Engineer: The target is dinitrogenase iron-molybdenum cofactor biosynthesis protein: MRVCVPTTDDAGLDAELSEHFGRAPFYTIADTETDAVETVENESDHRGGTKLPPTFVADLDVDAVIVTDIGRRSATRFAQRDIEMYQASSGTVADLRDRFADGALHQLDVDDAHDHSHRGENHDH

The starting antibody Fv, numbered sequentially along its heavy (HC) and light (LC) chains, is: VH: QVQLQQPGAELVMPGASVKLSCKASGYTSTIAFMHWVKQRPGEGLEWIGEILTSSGFTNDNQKFKGKATLTVDKSSSTAYMQLSSLTSEDSAVYYCARVEAHRRKKPRNDYWGQGTSVTVSS VL: DIQMTQSPSSLSASLGGKVTITCKASQDVYNELAWYQHKPGKGPRLLIHYADFLQPGIPSRFSGSGSGRDYSFSISNLEPVDIATYYCLQEYDLNTFGAGTKLELK

In silico complex, binder last:
Amino acid sequence: MRVCVPTTDDAGLDAELSEHFGRAPFYTIADTETDAVETVENESDHRGGTKLPPTFVADLDVDAVIVTDIGRRSATRFAQRDIEMYQASSGTVADLRDRFADGALHQLDVDDAHDHSHRGENHDH
Amino acid sequence: QVQLQQPGAELVMPGASVKLSCKASGYTSTIAFMHWVKQRPGEGLEWIGEILTSSGFTNDNQKFKGKATLTVDKSSSTAYMQLSSLTSEDSAVYYCARVEAHRRKKPRNDYWGQGTSVTVSS
Amino acid sequence: DIQMTQSPSSLSASLGGKVTITCKASQDVYNELAWYQHKPGKGPRLLIHYADFLQPGIPSRFSGSGSGRDYSFSISNLEPVDIATYYCLQEYDLNTFGAGTKLELK
């Protein structure tokens, strides 16, 4: 499976999980069956591009994403595209890939996503 | 085989509210959005909003904010749209559509009701 | 809000002919665009999604193409069953239908 991790840098398997999905500087894609890794710079609308973050990630042809937190609108877009969402608090891409492959990560659905309306503002589509 | 059942017609008074139903049967997936679409006589299709059938989370067209309210009843597999403060502008055919989760470049399950004709009379 | 400009508003064409309908978005929709057929008394029918992916069971004489803001839909070898109104739908940010194109046969 191809698993997308928002990361703080471009260190591949050693990159750390970002606390921000939409504003992460990079997305790192790991393969659960190999040591293959691919890192792309986040060029979505939060990082100087025009594409919404969930659409940008969907273009990377991934099966799942691992996030610390995600807005409900982005979670809805992943649900529409049949991309699974999993939660972790921290870790390297290598650690998260292995925990994902072992079934050790909690799977999210749209109900588990943060409701940005609690803050009176929603800027992550 | 998925089918969406809508009442054929509703006759309502100006200023009242109406609650339109869309009952799904025979579906094979649990992850889906129910969409609502309006068509006035002689006009095109207009998207009202969507609701995630598992959670009730909605995305709505801003034009219908305050006019249309979407809900679901999971136990009966029925989606609802309530139209409030009815005027002649609300006289239209209203369709529901079930769009299941899908990948790009792959088959998509897309099911439509036959529509409910709403007439707002004076 | 993303606006869709669909052209033409109506078409008249001969059996066995070919027609092309266009939609232009007010911004890039990244191929998240569908084409629907709508006949009186029936619900709409999905023909194409993601700009060019033909649904199972839809004849290969239907096709879609385009990218960015500019999308096209074509029907070749027109048949009487193709008499309908056709709509594009952008699905990138919320959903917006084009105004529709009524197709009639001469």

Analyst: All structures here are computed, so every effect on binding is a prediction, not a measurement.

Engineer: What does HC p.Ser54Lys/HC p.Ala101His/LC p.Tyr30Gln do?

Analyst: The modelled interface deteriorates sharply. Beforehand, LC Tyr30 in CDR-L1 hydrogen-bonds to target Thr50 and rests against Lys51, while both HC residues only graze the target. The variant cannot be placed reliably, leaving the cause unclear.

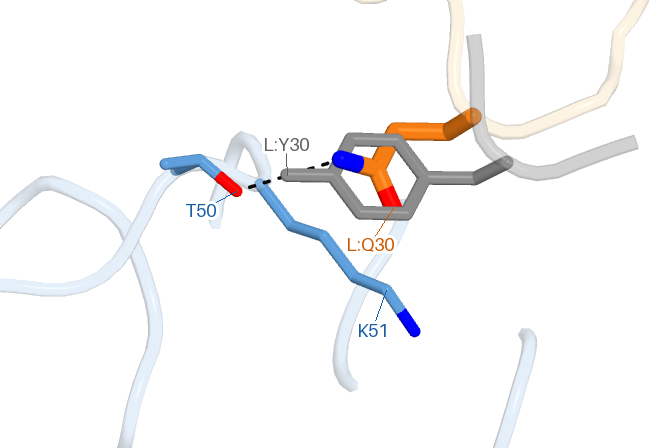
LC p.Tyr30Gln beside target Thr50 and Lys51, with the old side chain gray, the new orange and target residues blue. Only one of the repeated predictions is pictured each time, with dashes for its possible hydrogen bonds; some don't hold up in repeat predictions, and the text doesn't count them.

Engineer: And HC p.Ala101Leu/LC p.Tyr50Trp?

Analyst: Again the modelled interface deteriorates greatly, with no dependable pose. Originally, LC Tyr50 skims target Asp59, and HC Ala101 skims target Ala79, Gln80 and Asp82. Both variants enlarge this CDR-H3 alanine, so space may be tight, though neither isolates it.

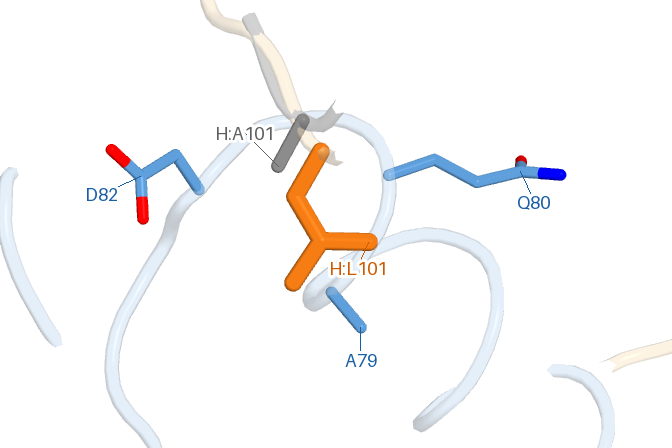
HC p.Ala101Leu beside target Ala79, Gln80 and Asp82.

Engineer: What about HC p.Ser55Gln/HC p.Lys105Gly?

Analyst: The modelled interface improves, making this the working design. In CDR-H2, serine hardly reaches the target, whereas glutamine lies against target Asp109 and hydrogen-bonds to the Val110 backbone. That reach plausibly helps, although HC Gly105, without lasting contact, could contribute through loop flexibility.

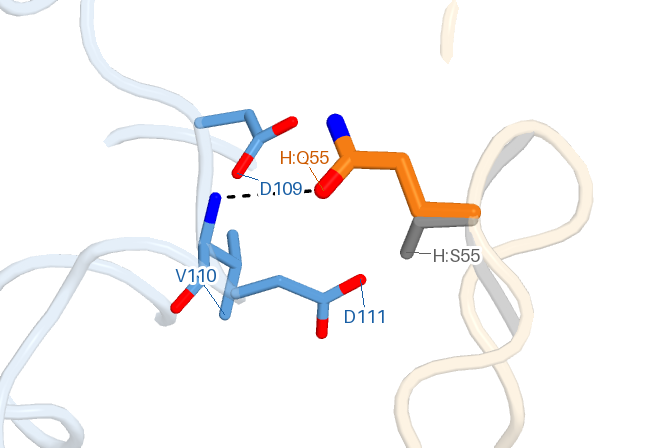
HC p.Ser55Gln near target Asp109, Val110 and Asp111, with the old binder superimposed on the new pose.

Engineer: How does HC p.Ile31Thr/HC p.His102Tyr/LC p.Tyr30Trp fare?

Analyst: It improves the modelled interface, and all three edits join the working design. HC Thr31 in CDR-H1 still touches target Ala79 and adds a hydrogen bond to Asp82, which isoleucine's side chain cannot make. HC Tyr102 keeps the backbone bond to target Gln80. LC Trp30 gives up hydrogen bonds but still covers target Thr50 and Lys51. Elsewhere, HC Thr58 and Asn59 gain bonds to target Arg72 and Thr76, respectively. No single edit can be credited.

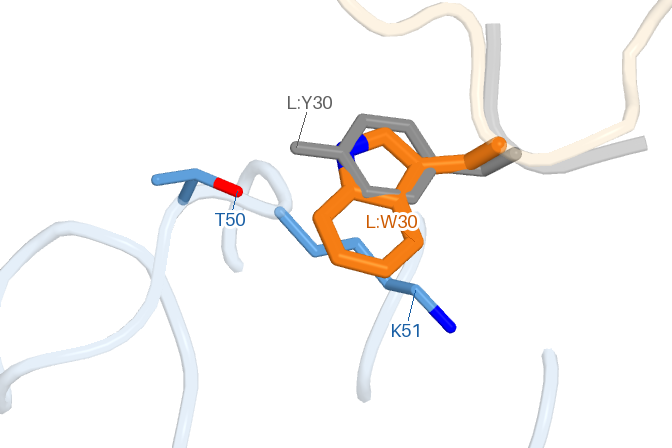
LC p.Tyr30Trp beside target Thr50 and Lys51.

Engineer: What happens with HC p.Tyr102Trp/LC p.Asp28Thr?

Analyst: The modelled interface is essentially unchanged, so the working design stays. HC Trp102 retains the backbone bond to target Gln80 and adds contact with Arg81, while hydrogen bonds elsewhere are traded. Neither residue at LC position 28 steadily engages the target.

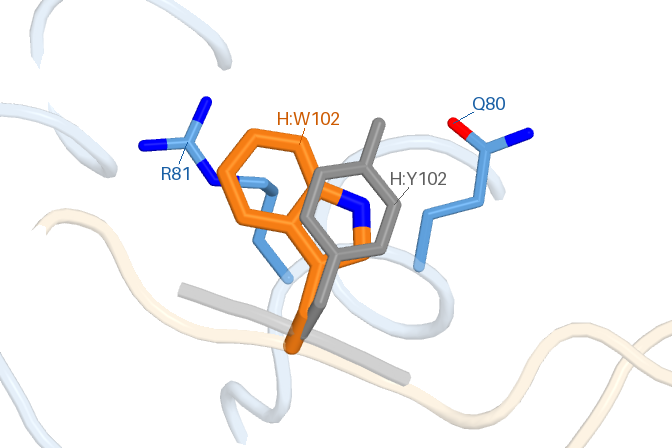
HC p.Tyr102Trp beside target Gln80 and Arg81.

Engineer: And HC p.Gln55Lys/HC p.Asn59His?

Analyst: The modelled interface deteriorates severely, even though lysine forms salt bridges with target Asp109 and Asp111. Histidine touches target Thr76 without asparagine's hydrogen bond, and HC Thr58 loses its bond to target Arg72. Those losses may outweigh the charge pairing.

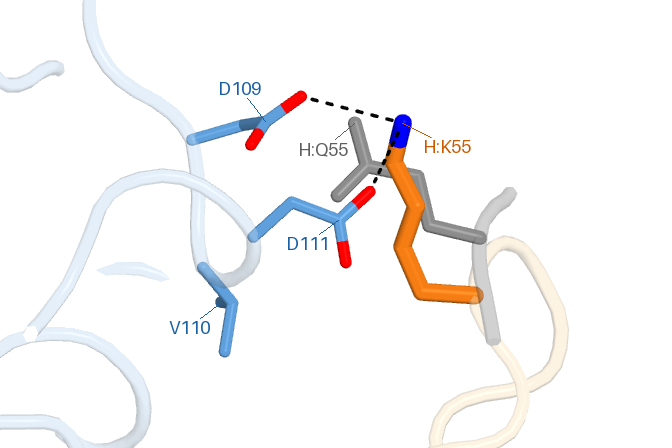
HC p.Gln55Lys near target Asp109, Val110 and Asp111.

Engineer: What about HC p.Thr31Arg/HC p.Gln55Asn/HC p.Arg103Asp?

Analyst: A large deterioration is predicted. HC Arg31 pairs with target Asp82, and HC Asn55 still bonds to target Asp109. However, replacing HC Arg103 removes CDR-H3's salt bridges to target Asp61 and Asp63. An acid probably suits that acidic patch poorly.

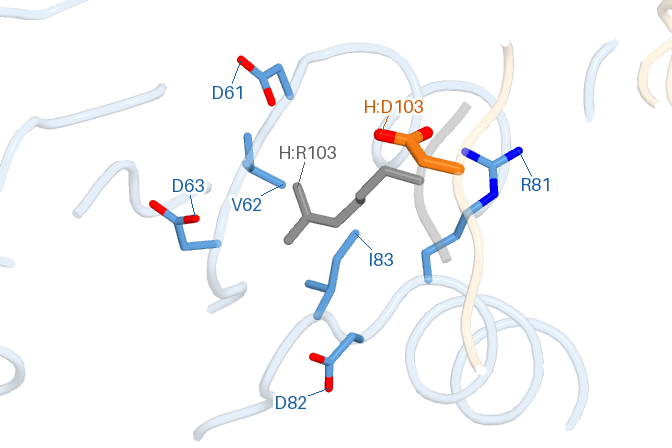
HC p.Arg103Asp near target Asp61, Asp63 and Arg81.

Engineer: How about HC p.Thr31Asp/HC p.Phe57Tyr/LC p.Asp93Phe?

Analyst: This variant's modelled interface deteriorates. HC Asp31 loses hold of target Ala79 and Asp82, perhaps through charge repulsion. LC Phe93 replaces a salt bridge to target Arg73 with simple packing, while HC Tyr57 preserves phenylalanine's contacts.

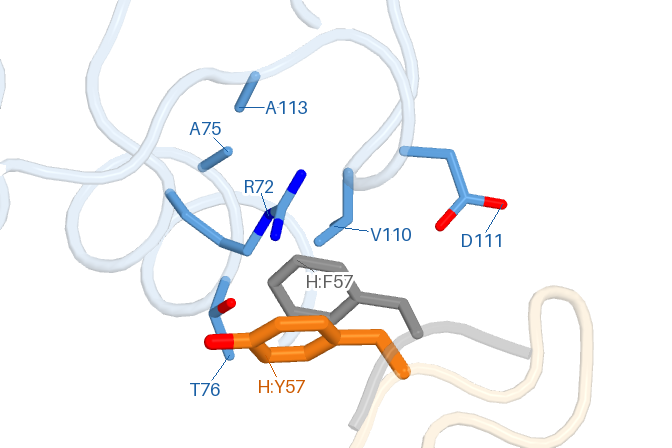
HC p.Phe57Tyr beside target Arg72, Thr76 and Val110.

Engineer: What does HC p.Thr58Ile/LC p.Tyr92Ile give?

Analyst: A steep deterioration in the modelled interface. LC Tyr92 in CDR-L3 sits against target Leu52 and Thr55, bonding to the Leu52 backbone and, through its own backbone, to Arg77. Isoleucine instead meets target Thr50 and Lys51. HC Ile58 also loses the backbone bond to target Arg72, so either edit could be responsible.

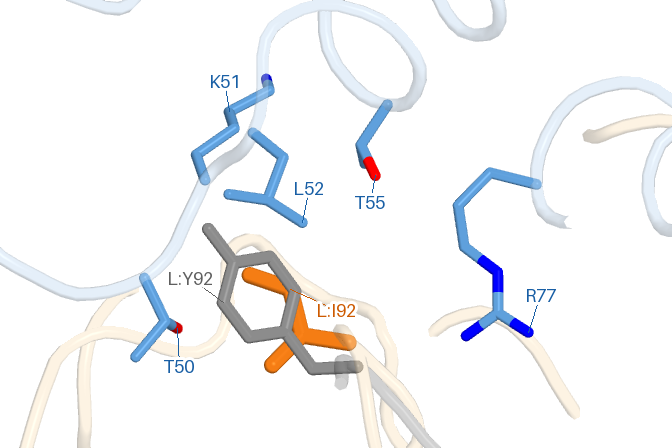
LC p.Tyr92Ile among target Thr50, Lys51, Leu52, Thr55 and Arg77.

Engineer: And HC p.Leu52Met/HC p.Phe57Trp/LC p.Asp93Phe?

Analyst: The modelled interface holds about level, and the edits are not kept. Methionine touches target Val110 as leucine does, and tryptophan exchanges contact with target Thr76 for a hydrogen bond to Asp111. The LC Asp93 salt bridge to target Arg73 disappears, suggesting it is dispensable or compensated here.

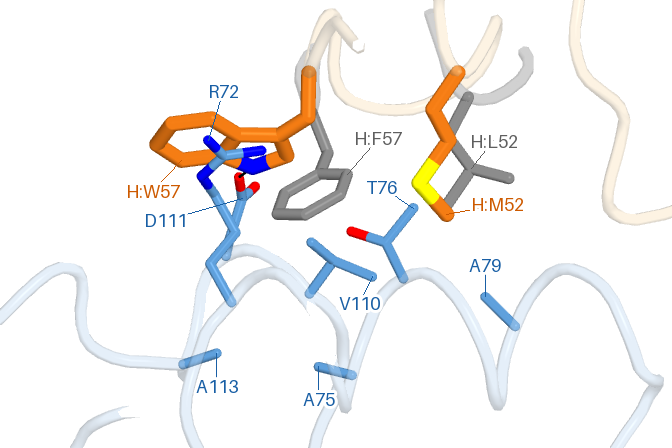
HC p.Leu52Met/HC p.Phe57Trp near target Arg72, Thr76, Val110 and Asp111.

Engineer: What follows from HC p.Thr31Gln/LC p.Trp30Glu?

Analyst: The modelled interface deteriorates. Glutamine loses threonine's hydrogen bond to target Asp82. Glutamate bonds to target Thr50 and touches Lys51 but forms no salt bridge, which may be a poor exchange for tryptophan's broad ring.

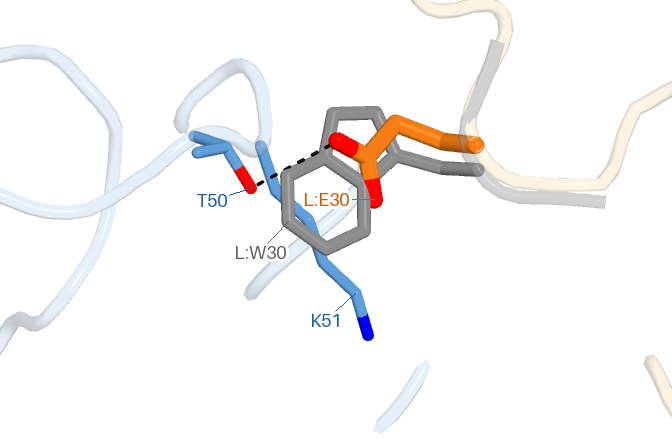
LC p.Trp30Glu beside target Thr50 and Lys51.

Engineer: What about HC p.Gln55Ser/LC p.Trp30Tyr/LC p.Leu33Val?

Analyst: In the model, the interface deteriorates. LC Tyr30 regains its bond to target Thr50, but HC Ser55 loses the bond to target Asp109, consistent with serine being too short. LC position 33 has no persistent contact before or after.

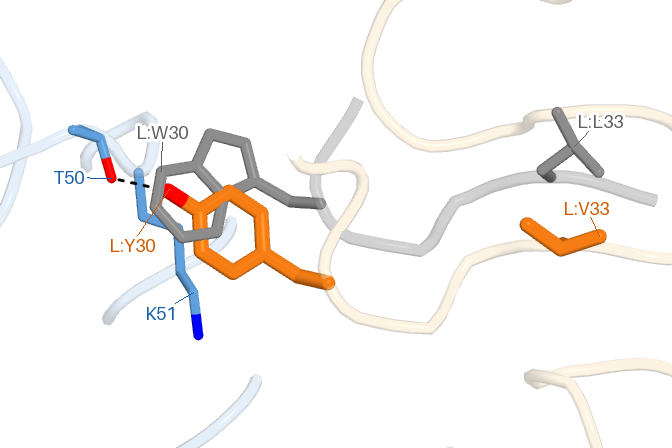
LC p.Trp30Tyr/LC p.Leu33Val with target Thr50 and Lys51.

Engineer: How does HC p.Glu50Ser/HC p.Phe57Leu/HC p.Tyr102Glu fare?

Analyst: Its modelled interface deteriorates. Leucine keeps target Arg72 and Thr76 but misses Val110, suggesting a ring spans them better. HC Ser50 gives up only faint contacts, and HC Glu102 maintains the backbone bond to target Gln80.

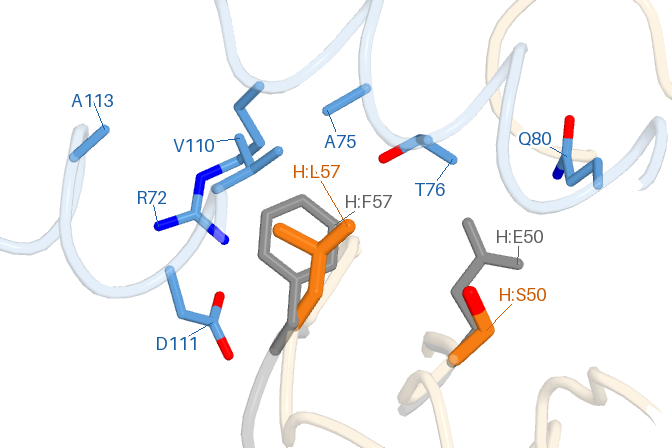
HC p.Glu50Ser/HC p.Phe57Leu near target Arg72, Thr76, Gln80 and Val110.

Engineer: And HC p.Thr58Trp/HC p.Arg103Phe?

Analyst: The modelled interface deteriorates here too. Tryptophan preserves the backbone bond to target Arg72. Phenylalanine still leans on target Arg81 but cannot form salt bridges with Asp61 and Asp63, again suggesting that positive charge matters there.

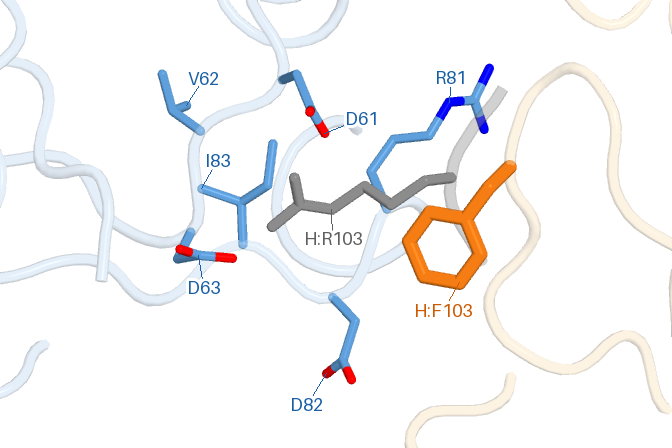
HC p.Arg103Phe near target Asp61, Asp63 and Arg81.

Engineer: What does HC p.Phe57Trp/HC p.Arg104Asp/LC p.Glu91Asp do?

Analyst: Deterioration is predicted. HC Arg104 only brushes target Asp59; aspartate pairs with target Arg81 but brings a like charge near Asp59, possibly at a cost. Tryptophan shifts from target Arg72 to Ala75, while LC Asp91 keeps the backbone bond to target Arg77.

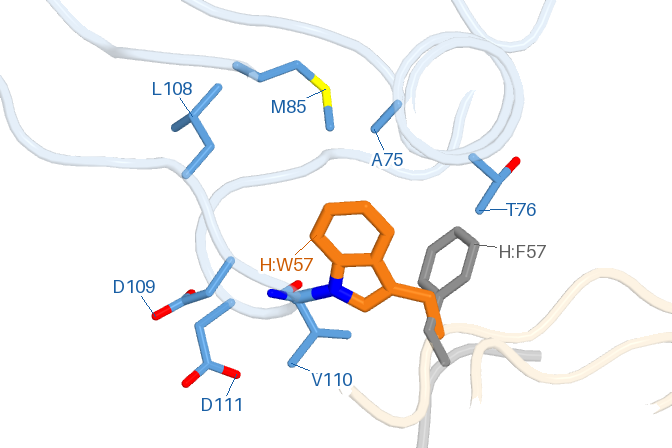
HC p.Phe57Trp beside target Ala75, Thr76 and Val110.

Engineer: And HC p.Tyr102Lys/LC p.Tyr92Asn/LC p.Asp93Leu?

Analyst: The modelled interface deteriorates heavily. Lysine puts positive charge near target Arg81, asparagine loses tyrosine's contacts with target Leu52 and Thr55, and leucine forfeits the salt bridge to target Arg73. Their effects cannot be separated.

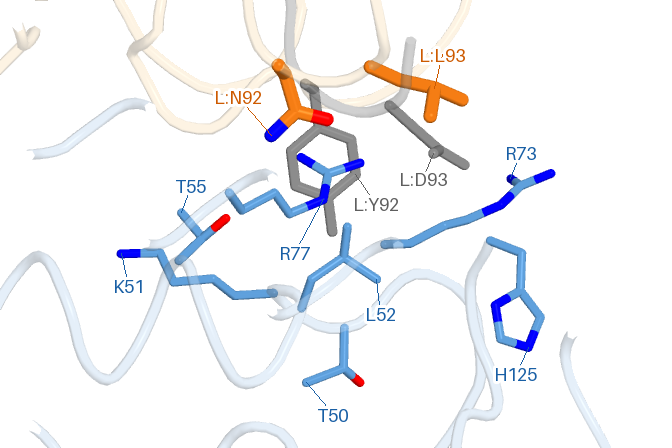
LC p.Tyr92Asn/LC p.Asp93Leu near target Leu52, Thr55, Arg73 and Arg77.

Engineer: Which design comes out best?

Analyst: The one carrying HC p.Ile31Thr/HC p.Ser55Gln/HC p.His102Tyr/HC p.Lys105Gly/LC p.Tyr30Trp, whose confidently modelled interface improves greatly on the start: VH: QVQLQQPGAELVMPGASVKLSCKASGYTSTTAFMHWVKQRPGEGLEWIGEILTSQGFTNDNQKFKGKATLTVDKSSSTAYMQLSSLTSEDSAVYYCARVEAYRRGKPRNDYWGQGTSVTVSS VL: DIQMTQSPSSLSASLGGKVTITCKASQDVWNELAWYQHKPGKGPRLLIHYADFLQPGIPSRFSGSGSGRDYSFSISNLEPVDIATYYCLQEYDLNTFGAGTKLELK

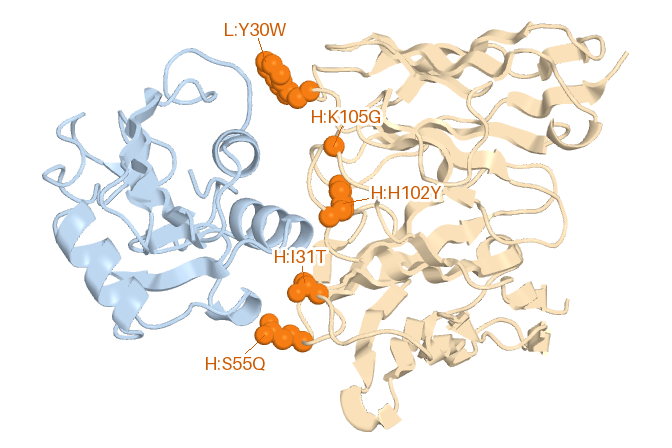
The final complex, target pale blue and binder pale orange, with side chains differing from the start as orange spheres.

Engineer: What does this target want from a binder?

Analyst: The predictions favor arginine at HC 103 facing target Asp61 and Asp63, and tyrosine at LC 92 against target Leu52 and Thr55. They also favor neutral hydrogen-bonding side chains, HC Thr31 and Gln55, by target Asp82 and Asp109, and aromatic rings at HC 57 and LC 30. The HC 102 backbone holds target Gln80, with tyrosine or tryptophan tolerated. HC Phe33 against target Thr76, Ala79 and Gln80, and LC Glu32 paired with target Arg77 and Arg81, also support the interface, though neither is varied.

Because the edits come in groups, the cautions are inferences: avoid enlarging HC Ala101, removing the charge of HC Arg103, shrinking LC Tyr92, or assuming that an extra salt bridge means stronger predicted binding.